Side-chain changes in a minibinder against ribosome hibernation promoting factor

The target is ribosome hibernation promoting factor from unclassified Candidatus Melainabacteria, possibly a single domain of the protein. Proteins of this family help hold bacterial ribosomes in an inactive state.

Target sequence: MKITIEGKNIELTKALKDYVSEKLTRLQNHYEHIIKGHEVKVKLSVAKNPRITNNNITEVTIFLDGKIIRSEQASEDMYASIDLVADKLDRQIQKYKSKVYRSYQHKERPHPNPELSSKLIDSENGKVAYAEGKIIKSKKFKIHPMAPEEAADQLDLIEHDFYVFINSKTSSINTIYRRKDGNYGLIEPQV

Starting binder, 64 residues: SYREQLLQVAQALGEVFQDKYGDKVKIKVREEGGRIKVIVELLSKDLSYDDIESLQLFVDFFNQ

Predicted complex (target, then binder):
Amino acid sequence: MKITIEGKNIELTKALKDYVSEKLTRLQNHYEHIIKGHEVKVKLSVAKNPRITNNNITEVTIFLDGKIIRSEQASEDMYASIDLVADKLDRQIQKYKSKVYRSYQHKERPHPNPELSSKLIDSENGKVAYAEGKIIKSKKFKIHPMAPEEAADQLDLIEHDFYVFINSKTSSINTIYRRKDGNYGLIEPQV
Amino acid sequence: SYREQLLQVAQALGEVFQDKYGDKVKIKVREEGGRIKVIVELLSKDLSYDDIESLQLFVDFFNQ
Repeated sequence: MKITIEGKNIELTKALKDYVSEKLTRLQNHYEHIIKGHEVKVKLSVAKNPRITNNNITEVTIFLDGKIIRSEQASEDMYASIDLVADKLDRQIQKYKSKVYRSYQHKERPHPNPELSSKLIDSENGKVAYAEGKIIKSKKFKIHPMAPEEAADQLDLIEHDFYVFINSKTSSINTIYRRKDGNYGLIEPQV
Repeated sequence: SYREQLLQVAQALGEVFQDKYGDKVKIKVREEGGRIKVIVELLSKDLSYDDIESLQLFVDFFNQ
């Protein structure tokens, strides 16, 4: 794990650097096969607005193979905000690990190609920025028939922003998604 | 056809995500050589993990 620590409106003491590094190292030890050798960026900042009570902000970004895991937490104390970020990252990495493990259970495992590497490319060039990608074999997703009401239930259960299904009433590929107003939207193709 | 339906859904969902994220992303969905190609440009560092996960799933699902 390569850790870069940046501060904004705060003195980066050795104590702070050691604390966040120790927390992230414990996280790496727990998820060694996932995050070892990857870049991690930390930003510790204090908001200048005196009306903000939780003004100590910790932001951590982990750059994985073709994926970014990022958490931002704030507290009245910087050490507390670091603790909150570490806890959230643990949950996010668990979710990522479960997704990767499930994928391997349903697919033949690809052999790693050691020649693959990428640099983060500025978004001005129209590429996926902030991602270091490793090309993995094609993914296959099963699309199940169901009613839109059932698909809405599935969307709520899997914590995704959209769910693709075959509408059992129309036999068409539909997507259900959560609208900004909290209601569901349904995307139906036109024949 | 199945591919035509999938393309229409991908295009419509791409517009939903473009509206949701505004200037933070640029989303392009097109057909190339009979395959659906989805490109998401991340234009801001203010995107959360949940946002990036959703955009990654969108690309992974539809990009062929």

The starting site lies mainly in the target's C-terminal portion, where hydrophobic residues including Phe141, Phe162, Val164, Ile173 and Ile187 sit alongside the acidic Asp161. The binder meets it chiefly with two helices. Nothing here was tested in an assay: all structures and all effects on binding are model predictions. Every change is made in the binder, on the running best, and each design is compared with that running best.

Design 1. Gln5Asn with Tyr21Arg is predicted to be deleterious. In helix 1, Gln5 hydrogen-bonds to the backbone of target Ile173 and packs against that residue and Pro189, while Tyr21 only grazes target Asp161. The shorter asparagine may fail to reach the backbone, but the model cannot place this variant reliably, and either change could be responsible.

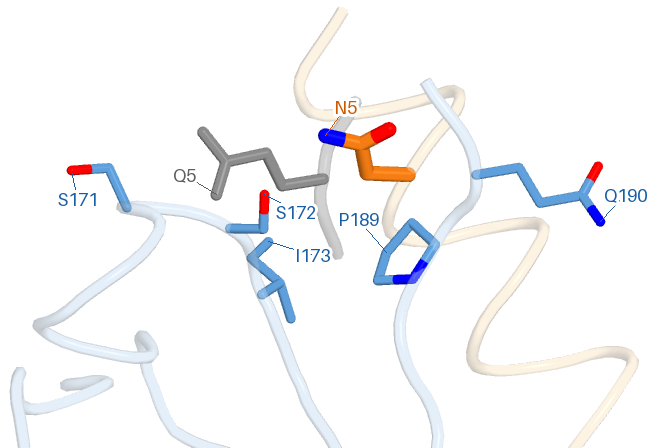
Gln5Asn near target Ser172, Ile173 and Pro189, with the old side chain in gray, the new one in orange and target residues in blue. Each close-up shows one of several predicted models, with close polar atoms joined by dashes; the text counts only contacts that most of the models share.

Design 2. Asp46Met leaves predicted binding essentially unchanged. The binder's placement shifts, but neither residue at this loop position holds a lasting contact with the target, which probably explains why losing the charge matters so little.

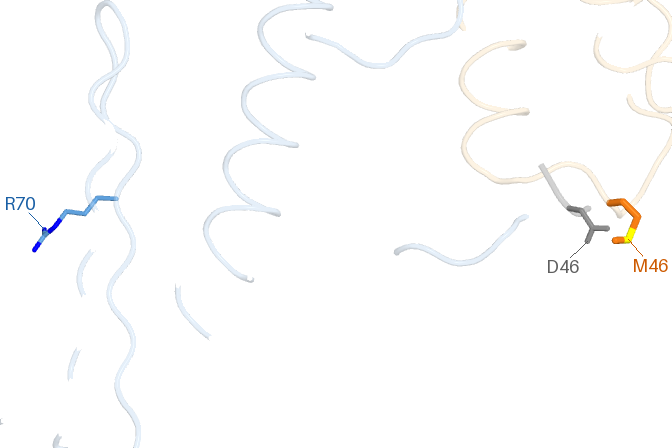
Asp46Met, shown with target Arg70.

Design 3. Tyr49Glu is predicted to be neutral. Tyr49, in helix 2, lies against target Lys67, Ile69, Arg70 and Gln92, whereas glutamate finds no stable partner and the binder repositions. This aromatic packing appears dispensable in the starting arrangement. The starting design remains the running best.

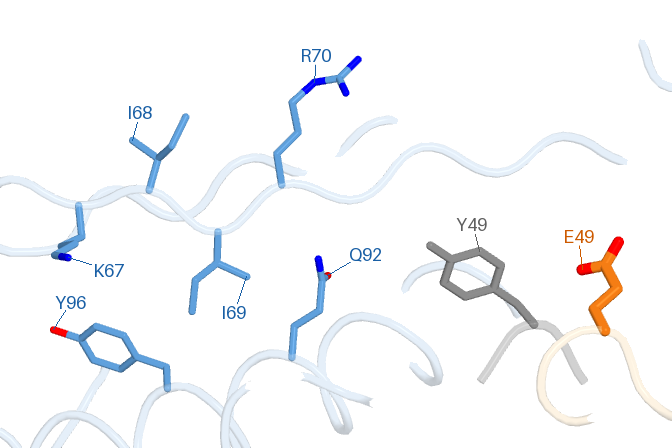
Tyr49Glu with target Lys67, Ile69, Arg70 and Gln92.

Design 4. With Glu53Ala and Phe62Met, predicted binding is reduced. Both positions are in helix 2, where Glu53 forms salt bridges with target Lys95 and Lys99, and Phe62 rests on target Val164. Alanine cannot pair with a charge, and methionine replaces a rigid ring with a flexible chain. No dependable binding mode emerges, and the two effects cannot be separated.

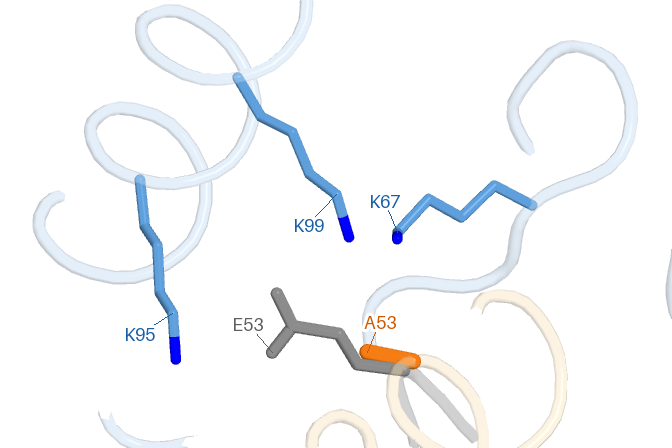
Glu53Ala, overlaid on the earlier pose, with target Lys67, Lys95 and Lys99.

Design 5. Val9Asn gives a predicted gain. Valine, in helix 1, packs against target Ile173 and Ile187. In a shifted pose, asparagine packs against target Ile173 and Asn174 and hydrogen-bonds to the backbones of Ile173 and Thr175, as well as to the Thr175 side chain. An amide can both donate and accept hydrogen bonds, so it likely satisfies polar groups along this target strand that valine cannot. This design becomes the running best.

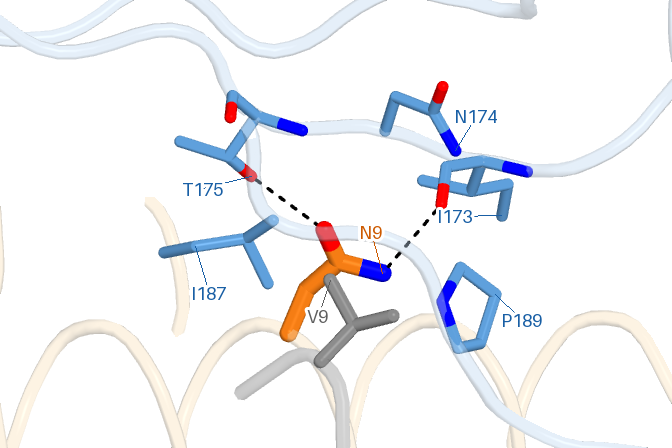
Val9Asn with target Ile173, Asn174, Thr175 and Ile187.

Design 6. Leu6His with Leu57Val is predicted to destabilize the complex severely. Leu6, in helix 1, covers target Ile173, and Leu57, in helix 2, contacts target His160 and Phe162. The variant has no reliable placement. A more polar residue at one hydrophobic contact and a shorter one at the other plausibly weaken the hold of both helices.

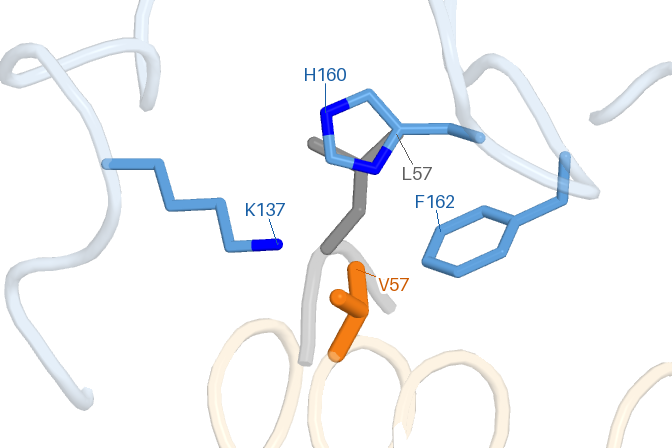
Leu57Val with target Lys137, His160 and Phe162.

Design 7. Lys45Asp comes out about level in the prediction. The pose moves, but this loop position has no persistent target contact with either charge, consistent with its tolerance of the reversal.

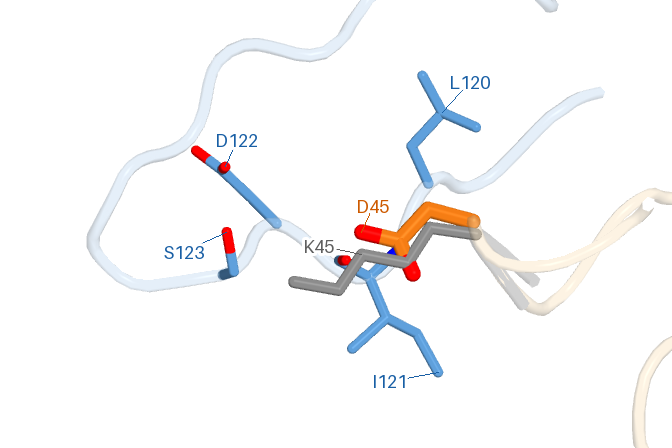
Lys45Asp with target Leu120 through Ser123, the old binder overlaid on the new pose.

Design 8. Ser44Asn and Tyr49Leu together are predicted to be neutral. Neither loop position 44 nor helix position 49 engages the target steadily, before or after, since Tyr49 has already lost its original partners in the running best. A shift brings binder Asp51 near the like-charged target Asp161, with no evident net cost. Neither change is kept.

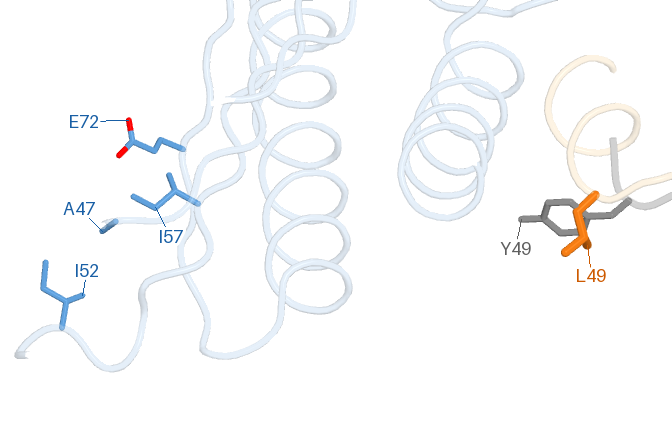
Tyr49Leu with target Ala47, Ile52, Ile57 and Glu72.

Design 9. Predicted binding is improved by Leu42Tyr with Ile52Val. Binder Leu42, in strand 2, and binder Ile52, in helix 2, both contact target Tyr130 beforehand. Afterwards the arrangement differs, with Tyr42 on target Ile68 and Val52 on target Phe63. Binder Leu47 gains a backbone hydrogen bond to target Lys41, and binder Tyr49 packs against the same lysine, although binder Glu53 now approaches the like-charged target Glu59. The benefit may come from this rearrangement as a whole and cannot be assigned to one change. Both are carried forward.

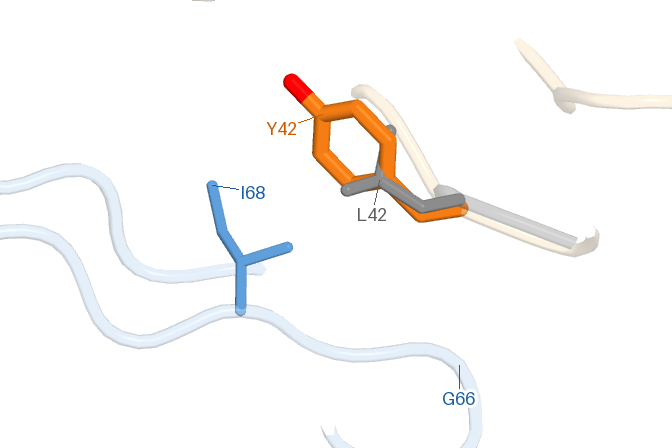
Leu42Tyr with target Gly66 and Ile68, the old binder overlaid on the new pose.

Design 10. Glu53Phe with Ser54Asn produces a large predicted gain. In the running best, Glu53 pairs with target Lys43 but also lies near target Glu59. Phenylalanine gives up both charge interactions and packs against target His160. Binder Asn54 retains the serine's hydrogen bond and packing with target Asp161 and adds a hydrogen bond to its backbone. The pose shifts again, and the contacts with target Ile68 and Lys41 disappear. Relief of repulsion, aromatic packing and the added bond may all help seat helix 2, though their shares are unknown. This design is the new running best.

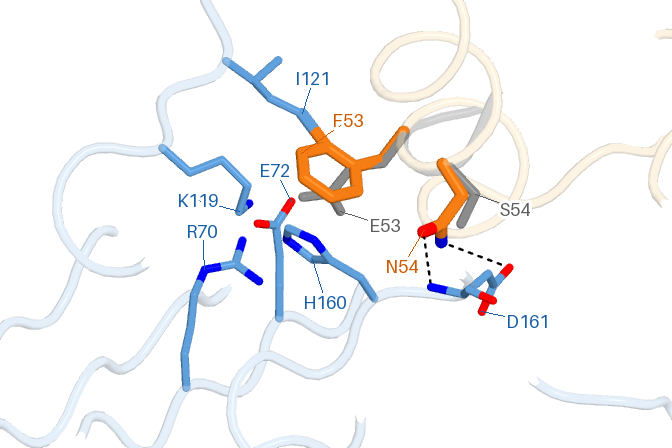
Glu53Phe and Ser54Asn with target Arg70, Glu72, His160 and Asp161, the old binder overlaid on the new pose.

Design 11. Leu57His with Phe58Tyr falls far behind in the prediction. In helix 2, Leu57 contacts target Phe141, His160 and Phe162, and Phe58 also rests on Phe162. Both changes bring polar groups into this largely hydrophobic contact, where burial without a partner would be costly. That explanation is tentative, because the model finds no trustworthy pose.

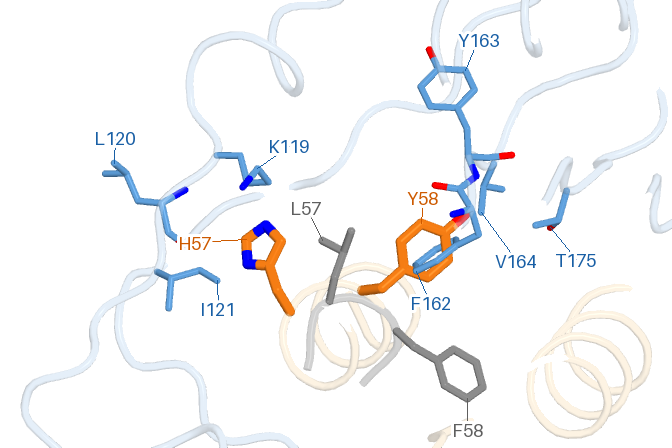
Leu57His and Phe58Tyr, overlaid on the earlier pose, with target Phe162, Val164 and Thr175.

Design 12. Tyr42Val with Phe61Leu is predicted to be strongly deleterious. Tyr42 lies on target Val128 and Tyr130 in the running best, whereas valine contacts target Ile121 in a shifted pose. Leu61, in helix 2, keeps target Phe141 and Val164 but loses the phenylalanine's contact with Ile143. Binder Leu57 and Asp60 also leave target Phe141. The smaller side chains probably cover these surfaces less completely than the rings.

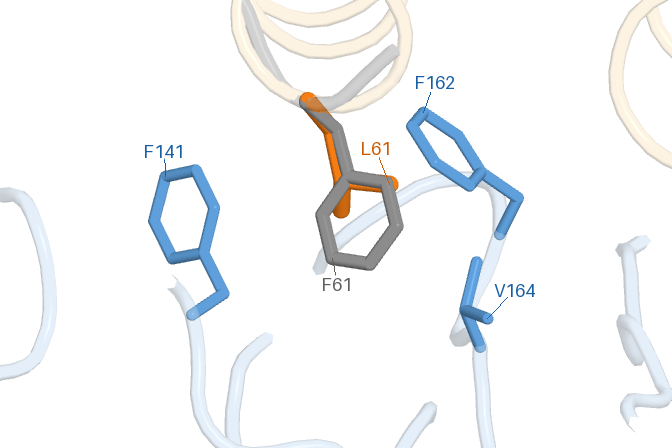
Phe61Leu with target Phe141, Phe162 and Val164, the old binder overlaid on the new pose.

Design 13. Gln5Lys and Asp60Thr sharply reduce predicted binding. As the binder shifts, Lys5 still touches target Ile173 but lacks the glutamine's bond to its backbone and the packing on target Ser172 and Pro189. Position 60, in helix 2, contacts target Phe141 with either residue. The contacts therefore point toward position 5, without isolating it.

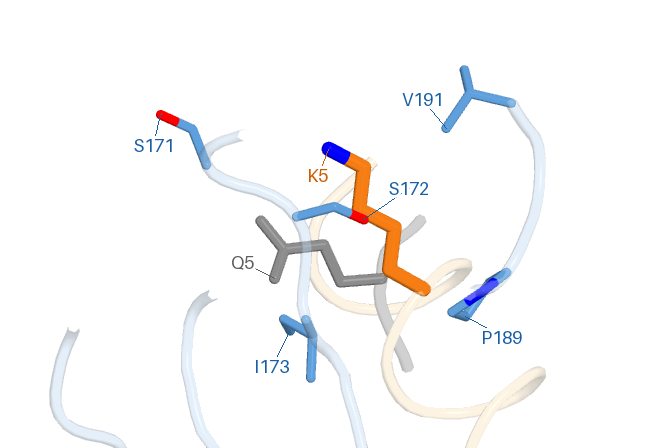
Gln5Lys with target Ser172, Ile173 and Pro189.

Design 14. A large predicted loss follows Phe17Glu with Asp19Gln, both in helix 1. Phe17 packs against target Asp161 and Phe162, whereas glutamate loses that packing and sets a negative charge beside Asp161, a likely source of the penalty. Position 19 only brushes target Lys180 in either form. The altered pose lets binder Tyr21 hydrogen-bond to target Asp161 and binder Gln56 contact target Leu120, evidently without compensating.

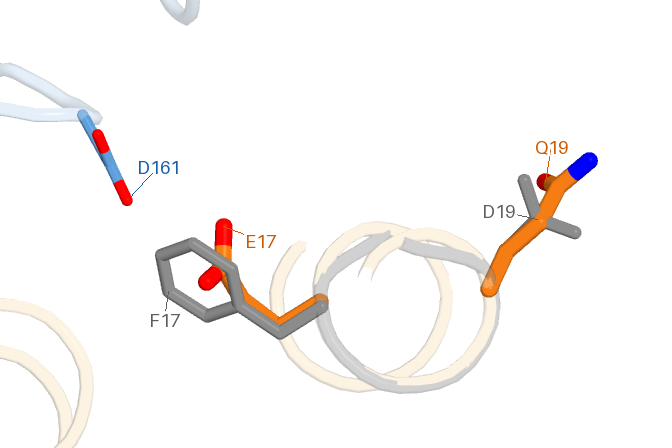
Phe17Glu and Asp19Gln with target Asp161, the old binder overlaid on the new pose.

Design 15. Tyr49Arg with Leu57Ile is predicted to destabilize the complex substantially. In the running best, Tyr49 packs against target Ile52, Ile57 and Ala74 and hydrogen-bonds to target Glu72, none of which arginine maintains. Binder Ile57 keeps target His160 and Phe162 but loses Phe141, as does binder Asp60. The shifted pose adds a salt bridge from binder Asp19 to target Lys180 and packing of binder Asn54 on target His160, apparently too little to offset the losses. The earlier tolerance at position 49 may not carry over now that the tyrosine has new partners.

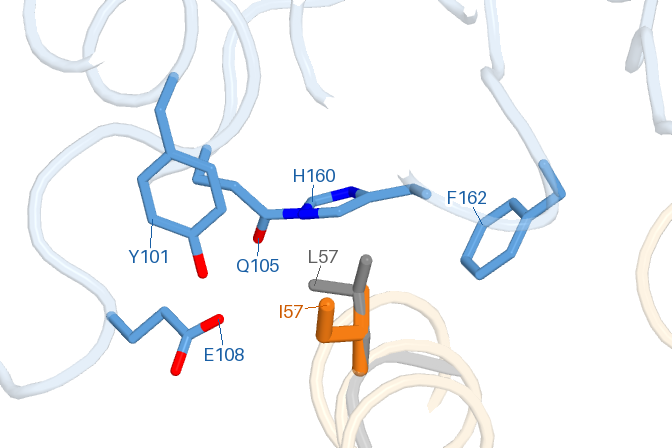
Leu57Ile with target His160 and Phe162, the old binder overlaid on the new pose.

Design 16. Asp50Pro with Phe53Pro comes out well behind in the prediction. Position 50 has no stable target contact either way, but Pro53 loses the packing on target His160. In the shifted pose binder Asn54 also loses its bond to the backbone of target Asp161, although binder Phe61 gains target Phe162. Proline lacks a backbone amide hydrogen, so introducing two may distort the start of helix 2.

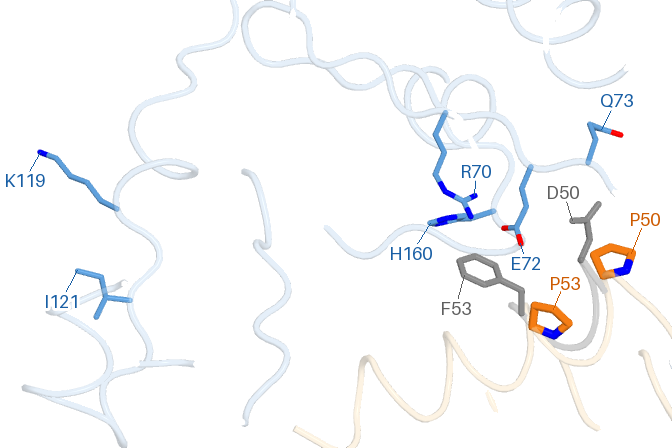
Phe53Pro and Asp50Pro with target Arg70, Glu72 and His160.

Design 17. Predicted binding is greatly reduced by Leu6Asp with Tyr42Arg. Aspartate scarcely reaches target Ile173, which leucine covers. Arg42 gives up the tyrosine's packing on target Val128 and Tyr130 and, like binder Val40, forms a backbone-to-backbone hydrogen bond with target Ile121. Helix 1 also moves: Gln5 gains target Val191, and Asn9 exchanges target Asn174 for Pro189. Charged residues seem poor substitutes for these packing contacts, though neither is tested alone.

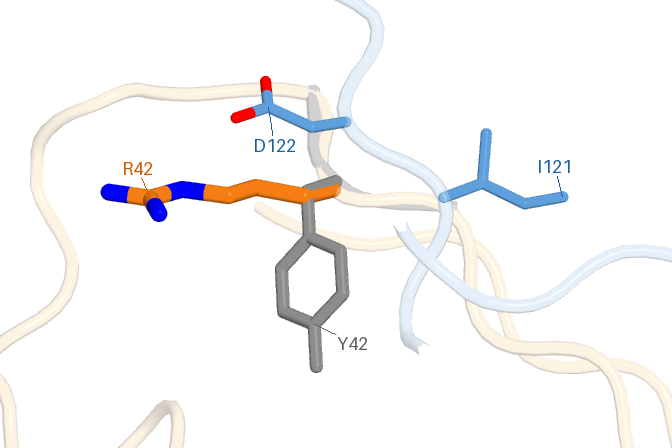
Tyr42Arg with target Ile121 and Asp122, the old binder overlaid on the new pose.

Design 18. Val16Leu with Lys45Asp gives a predicted loss. Leucine, in helix 1, keeps the valine's contact with target Tyr177 and adds Ile187, while the previously unengaged loop position 45 now grazes target Tyr130 as the pose shifts. The contacts do not explain the result. Lys45Asp alone is neutral in design 7, which casts suspicion on the bulkier leucine, but that comparison uses an earlier running best.

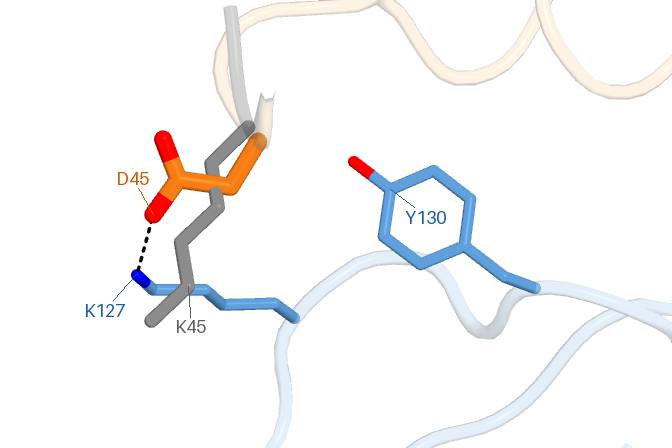
Lys45Asp with target Lys127 and Tyr130, the old binder overlaid on the new pose.

The best design overall is design 10, which carries Val9Asn, Leu42Tyr, Ile52Val, Glu53Phe and Ser54Asn. Its predicted binding is far better than that of the start, and its interface is modelled with confidence.

Final binder: SYREQLLQNAQALGEVFQDKYGDKVKIKVREEGGRIKVIVEYLSKDLSYDDVFNLQLFVDFFNQ

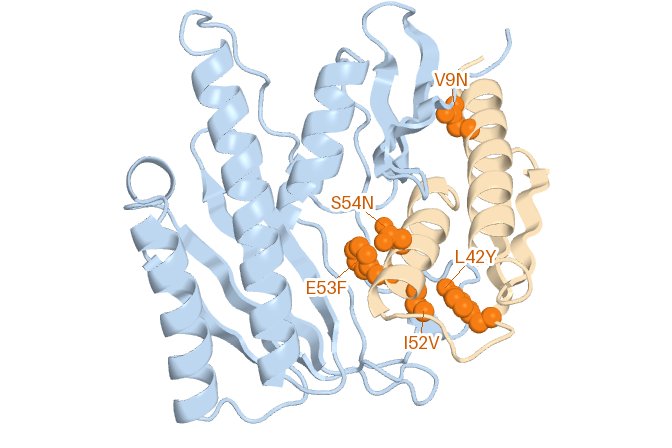
The final complex, with the target in pale blue, the binder in pale orange and side chains that differ from the start as orange spheres.

The predictions favor a binder that combines hydrophobic packing with amide side chains that hydrogen-bond to the target's backbone. In helix 1, Gln5 and Asn9 supply those bonds at target Ile173 and Thr175. Around them, binder Leu6, Leu13, Val16 and Phe17 cover target Ile173, Ile187, Tyr177 and Phe162, and binder Lys20 pairs with target Asp161. In helix 2, the favored arrangement has an aromatic residue at 53 against target His160, an asparagine at 54 bonded to target Asp161, and Leu57, Phe58, Phe61 and Phe62 over the patch formed by target Phe141, Ile143, Phe162 and Val164. Binder Tyr42 and Tyr49 extend the interface toward target Tyr130 and Glu72, respectively.

The predictions disfavor polar or charged replacements at binder positions 6, 17, 57 and 58, smaller side chains at 42 and 61, branching close to the backbone at 57, loss of the glutamine at 5, and prolines early in helix 2. These cautions rest on paired changes, so they are less certain for individual positions than the predicted benefit of Asn9. Changes in the binder's loop at 44 to 46 offer no predicted advantage.